# Interface substitutions in a minibinder against a Bacteroides leucine-rich repeat protein

The target is a leucine-rich repeat protein from Bacteroides.

Target sequence: MNKIICLLLFTFWGILSYSQNVVTDGVIFSIDGKTLIKYPTDKFYKEYIIPEGTEIIDRKAFVGAQIGKVTLPTTLTHINDSAFYNGPSDFILTGKFPIIGNRVWPNDRRFEVTESNPYCRVSDDGFVYSKDGKTVHIVPIDIRGYLEDIEIIDRYAFQDCYFRYGYMKMAMEKLSN

Starting minibinder: KKIIVPFNKKKYDTFENAYEAAKKTYKELIKIAKKLVENGGEDEELKEKFYKVFVFHNYAVGAFDKHGGDVEEFYKQFE

This is the structural model for those sequences.
């Protein structure tokens, strides 16, 4: 058992992944296919389409990934802490906005929503809302536009956002830490 | 946790109402911001309040702008 990581004997160690993992084109998934555990750092594709059936993107899964754009599957429910930190910055939303952990997105995050997405939309100013407009999921990092008359601020919606006004700018920096 | 934001849209339906809402919420934001800076941002209840008041302020300024207000001059009065 103490050599399980070494049993890989290949380029895919770095996460304890014995018995519960499947590797597909260098991407490490849980054996049931529901969790994307790690995207390889030595692939240079422009885009990656996360397979339908993926429910969870694990913590730090895309750290160091050399891709720019990721399409999120309609089955996605959770994105764990730091999943895309220092990784891709462009995201296509195809389903519901997932429950996210802390610091999931890079600072230069941008979102597109598929035209047929019944759950989300993106405003011209870069705000991501629920389709009914009641929830803001993502506030753009440089806030220049006006929020719609929302009812709910989603968790981490304001994370790392900049305000241009004195004490508010300083306060937001503290909230981000 | 999600933060519930109970709007009262009547606070923003005229120039005067939007202006007063924008002014009141700005002053509240500065007060909260000073407290967050002083305590290192560890007060979760105060953080939640800051986000709520910011949403109200941003909406009020948008309404003020829509009613013909000068947003740049609005902020200059607090410099």
């Amino acid at each position: 058992m103490n050599k399980i990581i070494c049993l890989l004997l290949f380029t895919f160690w770095g996460i304890l992944s014995y018995s519960q993992n499947v590797v597909t084109d260098g991407v490490i998934f849980s054996i049931d296919g529901k969790t994307l555990i790690k995207y390889p750092t030595d692939k240079f594709y422009k885009e990656y389409i996360i397979p339908e059936g993926t429910e969870i993107i694990d913590r730090k899964a895309f750290v160091g990934a050399q891709i720019g754009k990721v399409t999120l599957p309609t089955t996605l429910t959770h994105i764990n802490d730091s999943a895309f930190y220092n990784g891709p910055s462009d995201f296509i939303l195809t389903g519901k906005f997932p429950i996210i952990g802390n610091r999931v997105w890079p600072n230069d995050r941008r979102f597109e929503v598929t035209e047929s997405n019944p759950y989300c939309r993106v405003s011209d100013d870069g705000f991501v809302y629920s389709k009914d407009g009641k929830t803001v999921h993502i506030v753009p990092i440089d806030i220049r536009g006006y929020l719609e008359d929302i009812e709910i601020i989603d968790r981490y919606a304001f994370q790392d956002c900049y305000f241009r006004y004195g004490y508010m700018k300083m306060a937001m920096e503290k909230l981000s830490n | 946790k999600k933060i519930i934001v109970p709007f009262n849209k009547k606070k923003y339906d005229t120039f005067e109402n939007a202006y007063e809402a924008a002014k009141k919420t700005y002053k509240e934001l500065i007060k909260i911001a000073k407290k967050l800076v002083e305590n290192g941002g560890e007060d979760e209840e105060l953080k939640e309040k800051f986000y709520k008041v910011f949403v109200f302020h941003n909406y009020a300024v948008g309404a003020f702008d829509k009613h013909g207000g000068d947003v740049e001059e609005f902020y200059k009065q607090f410099e």

All structures and binding effects described here are computed predictions rather than measurements.

## 1. N58E

Asn58, in helix 3 of the binder, hydrogen-bonds to the target backbone at Gly145 and Leu147 and rests against Tyr146 and Leu147. Replacing it with glutamate is predicted to be strongly deleterious, and the starting design remains the baseline.

The mutant cannot be placed reliably on the target. An asparagine amide can both donate and accept hydrogen bonds, whereas glutamate only accepts, so it probably fails to match this backbone while bringing extra length and charge into a close fit.

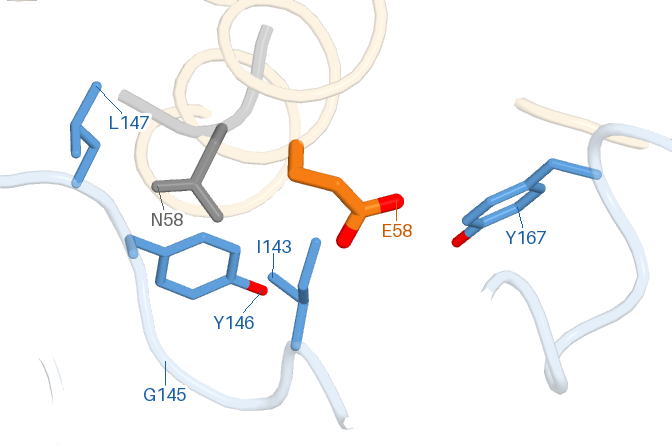
N58E, with the old side chain in gray, the new one in orange, and target residues including Gly145, Tyr146 and Leu147 in blue. Here and below, any dashes link polar atoms that lie close in one sampled model; some don't hold up in repeat predictions, and the text doesn't count them.

## 2. N58I

Isoleucine now takes the place of the same asparagine, putting a branched hydrocarbon where the amide meets the target's Gly145 and Leu147. Computed binding goes down, though less than with glutamate, and Asn58 stays.

Again no dependable pose emerges. A neutral side chain may be easier to bury than an acid, but neither replacement can donate a hydrogen bond, which suggests that the amide itself matters.

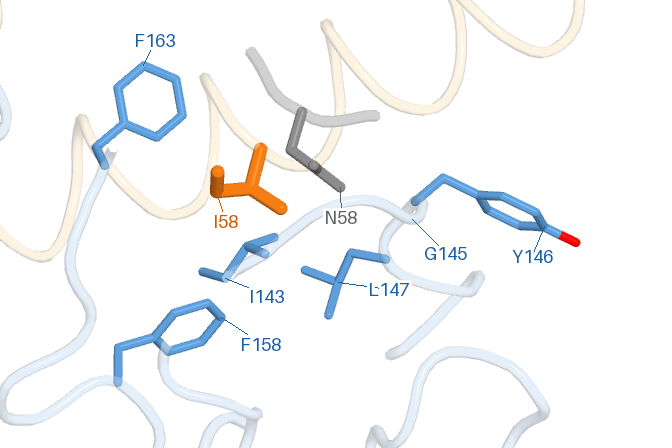
N58I beside target residues Gly145, Tyr146 and Leu147.

## 3. I4T and Y59L

Ile4, in the binder's N-terminal loop, only grazes the target's Glu151 and Ile152, while Tyr59 in helix 3 lies against the target's Glu148 and Asp149. With threonine and leucine in their places, the mutant ranks worse and is set aside.

Its binding mode is uncertain. Leucine has no polar group to offer an acidic loop, and threonine could alter the N-terminal segment, but the effects cannot be separated.

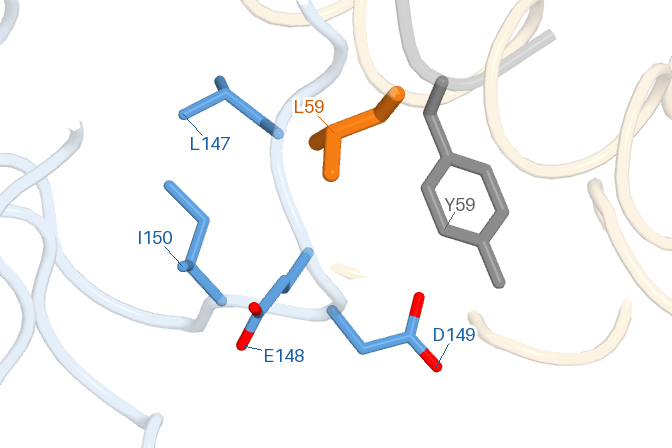
Y59L next to the target's Leu147, Glu148, Asp149 and Ile150.

## 4. Y51K

The binder's Tyr51 reaches from helix 3 into a hydrophobic patch formed by the target's Phe158, Met172 and Leu175. Predicted binding is reduced with lysine here, so the tyrosine is retained.

No well-defined complex is obtained. Lysine probably covers the patch less well than a broad ring, and its charge would be costly to remove from water.

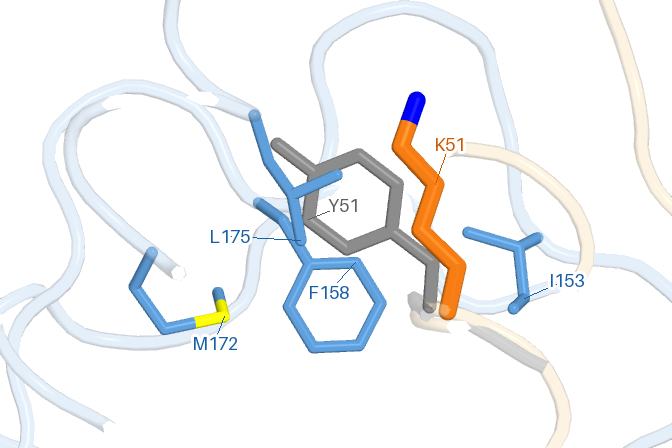
Y51K among target residues Ile153, Phe158, Met172 and Leu175.

## 5. K1M and Y75F

These substitutions lie at opposite ends of the binder chain, where Lys1 brushes the target's Arg155 and Tyr75, in helix 4, leans on the target's Tyr165. Together they are predicted to be beneficial, and both enter the baseline.

Met1 makes only glancing contact with the target's Ile153 and Arg155, and Phe75 still meets Tyr165. Removing a positive side chain near an arginine may help, as may shedding a hydroxyl, but such similar contacts neither explain the gain nor assign it to one substitution.

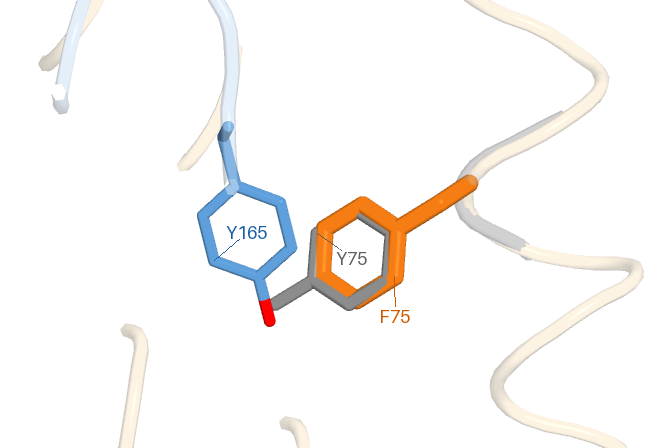
Y75F with the target's Tyr165.

## 6. L29K and F50L

Leu29, in binder helix 2, touches the target's Met168, and Phe50, in helix 3, sits against the target's Phe163 and Met172. When they become lysine and leucine, computed binding goes down sharply. Neither is kept.

The mutant has no trustworthy pose. One substitution puts a charge beside a hydrophobic target helix and the other shrinks a side chain covering it, so either or both could be responsible.

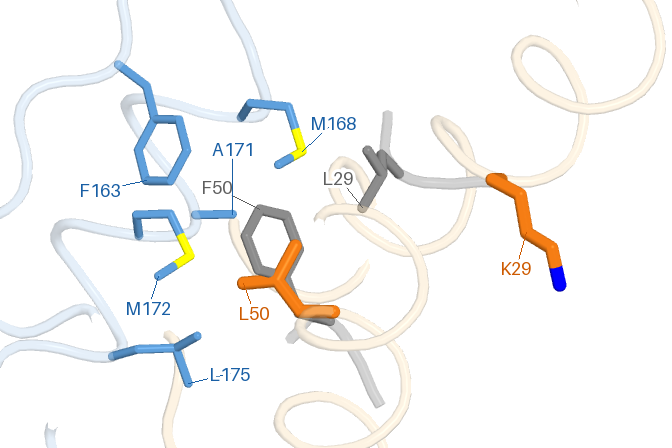
F50L and L29K near target residues Phe163, Met168 and Met172.

## 7. K9Q

Lys9, in binder helix 1, forms a salt bridge with the target's Asp149. Glutamine keeps a long polar side chain without the charge, and this mutant ranks far worse, leaving the baseline as it is.

The complex is too uncertain to read contacts from. The likeliest explanation is that the binder depends on a positive charge near this acidic loop.

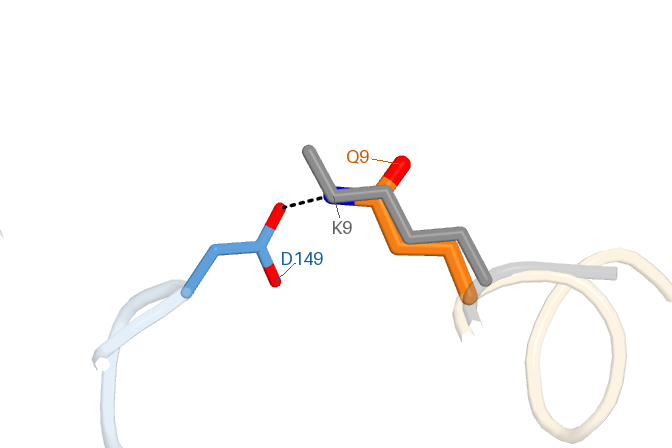
K9Q opposite the target's Asp149.

## 8. F54I and H57N

On binder helix 3, Phe54 nestles among the target's Ile143, Phe158 and Phe163, while His57 just reaches the target's Met168. Exchanging them for isoleucine and asparagine is predicted to be highly deleterious, and the pair is dropped.

No convincing pose results. Loss of the ring is the natural suspect, since a shorter, branched side chain would fill this aromatic cluster poorly, but H57N may contribute.

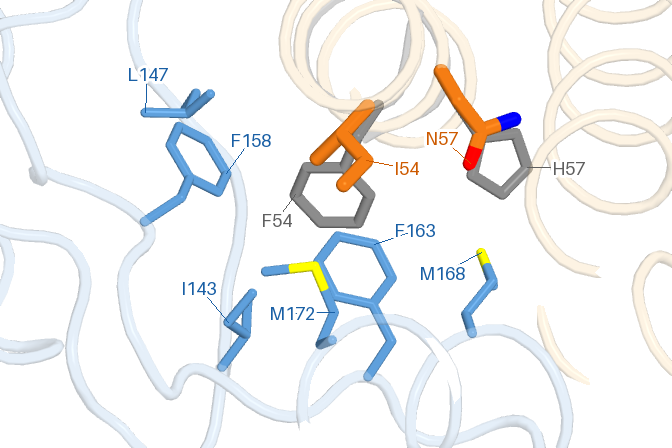
F54I and H57N with target residues Ile143, Phe158, Phe163 and Met168.

## 9. F54M

Here Phe54 alone changes, offering a flexible methionine to the target's Ile143, Phe158 and Phe163. The mutant is predicted to bind much more weakly, so phenylalanine remains.

Although the new side chain cannot be located with confidence, the result suggests that hydrophobicity alone is insufficient. The site seems to need the bulk and flat face of a ring, which would also fit the preceding mutant.

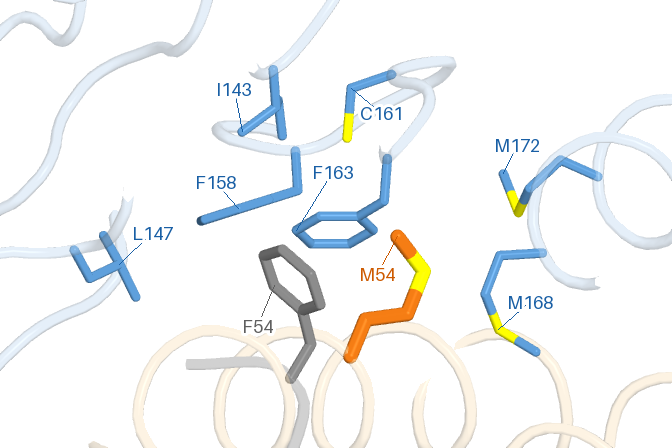
F54M surrounded by the target's Ile143, Leu147, Phe158 and Phe163.

## 10. K47D

Lys47, in binder helix 3, lies against the target's Leu175. Aspartate shortens the side chain and reverses its charge. Predicted binding is improved, and K47D joins K1M and Y75F in the baseline.

Asp47 forms a salt bridge with the target's Arg164. Binder helix 2 also picks up contacts, with Ile30, Lys34 and Leu36 meeting the target's Lys174, Leu175 and Met168 respectively, while binder Phe75 leaves target Tyr165. The new charge pair plausibly helps the target's helical segment settle differently against the binder, so the benefit may extend beyond the bridge.

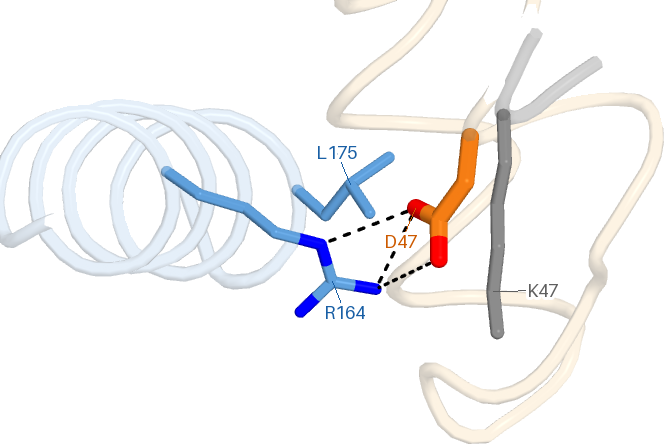
K47D with target residues Arg164 and Leu175.

## 11. V55N

Val55, in binder helix 3, fits against the target's Ile150, Ile153 and Phe158. Asparagine is similar in size but polar, and with it computed binding goes down steeply. The valine is kept.

There is no reliable structure for this complex. An amide here would probably give up its water without finding hydrogen-bond partners among those nonpolar side chains.

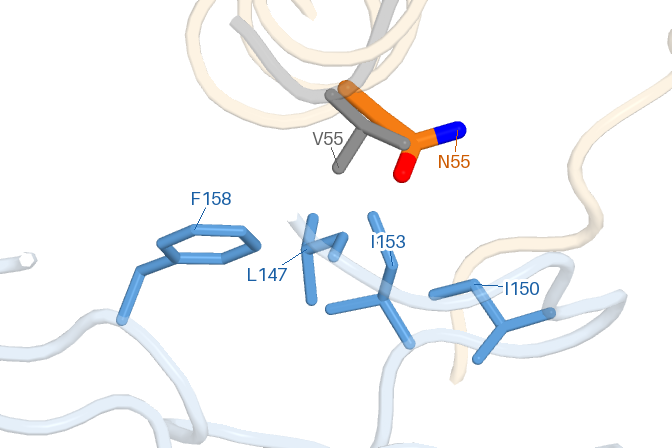
V55N amid the target's Leu147, Ile150, Ile153 and Phe158.

## 12. Y59R

In the current baseline, binder Tyr59 rests on the target's Asp149. With arginine in its place, the mutant is predicted to bind more tightly and becomes the baseline.

Arg59 hydrogen-bonds to the backbone of the target's Ile150, and its charge may suit the acidic surroundings. The leucine tried earlier offers neither feature. Meanwhile binder Phe7 loses contact with Ile150, and binder Lys9 parts from Asp149, salt bridge included. Given the K9Q result this is surprising, but Arg59 may now supply the local positive charge.

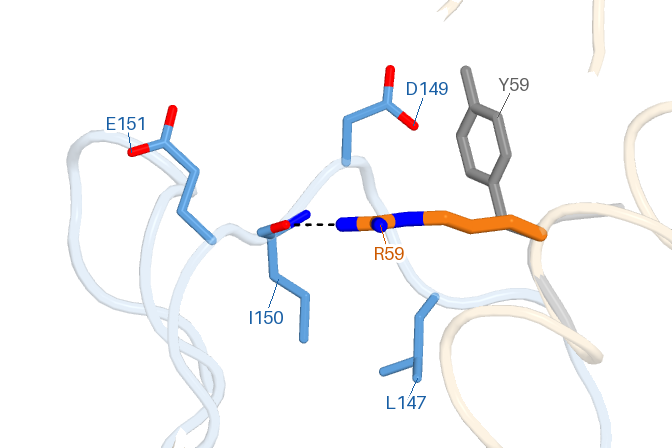
Y59R alongside target residues Asp149, Ile150 and Glu151.

## 13. L36K

Leu36, in binder helix 2, contacts the target's Met168. Changing it to lysine is predicted to be deleterious, and the substitution is not carried forward.

Lys36 finds no lasting partner on the target. Binder Ile30, Ala33 and Lys34 also lose their respective contacts with target Lys174, Tyr167 and Ala171, although binder Phe54 gains one with target Phe158. The leucine appears to help hold helix 2 against the target's helical segment.

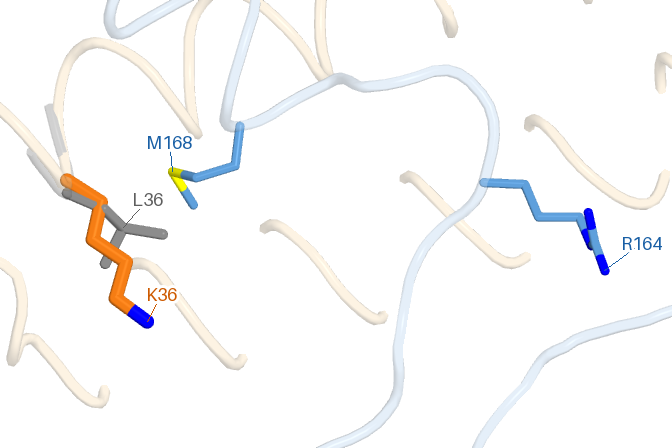
L36K near the target's Arg164 and Met168.

## 14. D47S and F56E

Binder Asp47 pairs with the target's Arg164, whereas Phe56, on the same binder helix, has no persistent contact with the target. The mutant carrying serine and glutamate at these positions ranks worse, so the baseline holds.

Neither new residue engages the target steadily. Binder Ile30, Ala33 and Leu36 lose contacts along the target's helical segment, while binder Phe54 gains target Phe158. Losing the salt bridge is a plausible cause, consistent with K47D, but F56E could also disturb the binder's own packing.

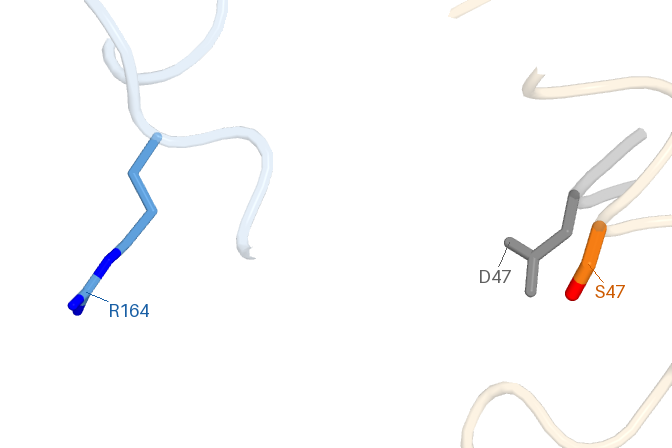
D47S facing the target's Arg164.

## 15. G62D

Gly62, in binder helix 3, lies just within reach of the target's Tyr146. Giving it an aspartate side chain greatly reduces predicted binding, and glycine is retained.

Asp62 does contact Tyr146, and binder Phe54 gains target Phe158. However, binder Asp65 loses its hydrogen bond and packing with Tyr146, and binder Asn58 loses its bond to target Gly145. The added side chain seems to crowd the target loop away from its established partners.

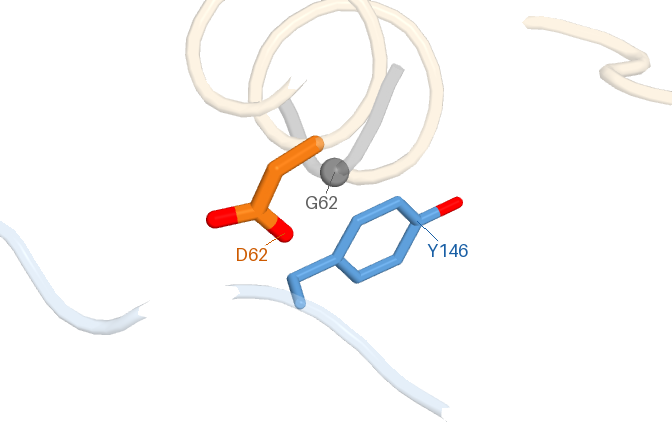
G62D beside the target's Tyr146.

## 16. V5K and G41Y

Both positions are in binder loops. Val5 makes a backbone hydrogen bond with the target's Glu151 and touches Ile153, and the backbone of Gly41 bonds to the target's Arg164. With lysine and tyrosine substituted, computed binding goes down, and neither is adopted.

Tyr41 keeps the backbone bond and adds packing against the target's Met168 and Met172, but Lys5 only skims target Ile150. The backbone pairing slips by a residue, so that binder Lys2 and Ile4 replace Ile3 and Val5 opposite target Ile153 and Glu151. This shift may outweigh anything the tyrosine adds, although neither substitution is tested alone.

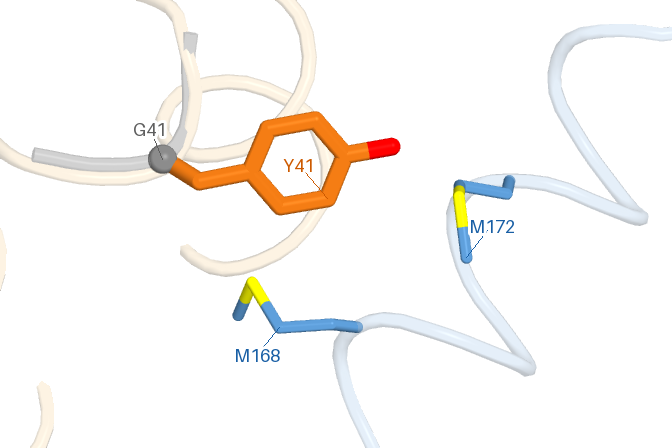
G41Y with target residues Met168 and Met172.

## 17. G62I

Binder Gly62, with its marginal contact to the target's Tyr146, now becomes a nonpolar isoleucine. The mutant ranks far worse than the baseline and is discarded.

Ile62 presses against Tyr146, and contacts appear elsewhere, including a salt bridge from binder Arg59 to target Asp149. Yet binder Asn58 again loses its bond to target Gly145, and binder Lys34 and Val37 lose target Lys174 and Leu175. Since charged and nonpolar side chains disrupt the same bond, lack of room is the likely problem.

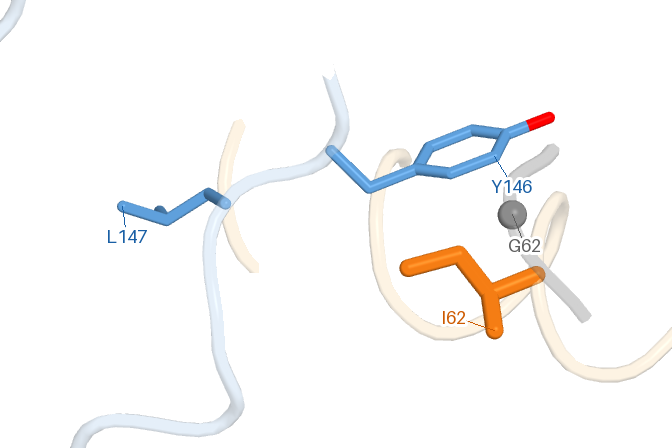
G62I next to the target's Tyr146 and Leu147.

## The best design and what the target wants

The best design is mutant 12, which carries K1M, K47D, Y59R and Y75F. It ranks far better than the start, and its interface is predicted with confidence.

Final sequence: MKIIVPFNKKKYDTFENAYEAAKKTYKELIKIAKKLVENGGEDEELDEKFYKVFVFHNRAVGAFDKHGGDVEEFFKQFE

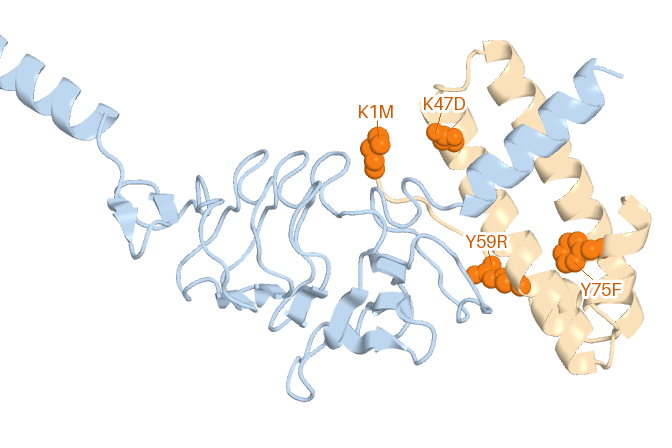
The final complex, with the target in pale blue, the binder in pale orange, and side chains that differ from the start as orange spheres.

The predictions favor a hydrophobic center on binder helix 3, where Phe50, Tyr51, Phe54 and Val55 cover the target surface around Phe158 and Phe163. Single substitutions support rings at 51 and 54 and a nonpolar residue at 55, while the evidence for Phe50 comes from a double mutant. On helix 2, leucine is preferred to lysine at 36, facing target Met168.

Around this center, the predictions favor closely matched polar groups: an asparagine at binder position 58 for the target backbone at Gly145 and Leu147, an aspartate at 47 for target Arg164, and a positive charge near target Asp149, with binder Arg59 also reaching the backbone of Ile150. The best design also keeps binder Ile3 and Val5 paired with the target backbone, and binder Asp65 bonded to target Tyr146.

They disfavor charged or strongly polar side chains on the hydrophobic face and the loss of the ring at binder position 54. They also disfavor added bulk at 62, where glycine appears to leave the room that the target loop needs to keep its hydrogen bonds with the binder.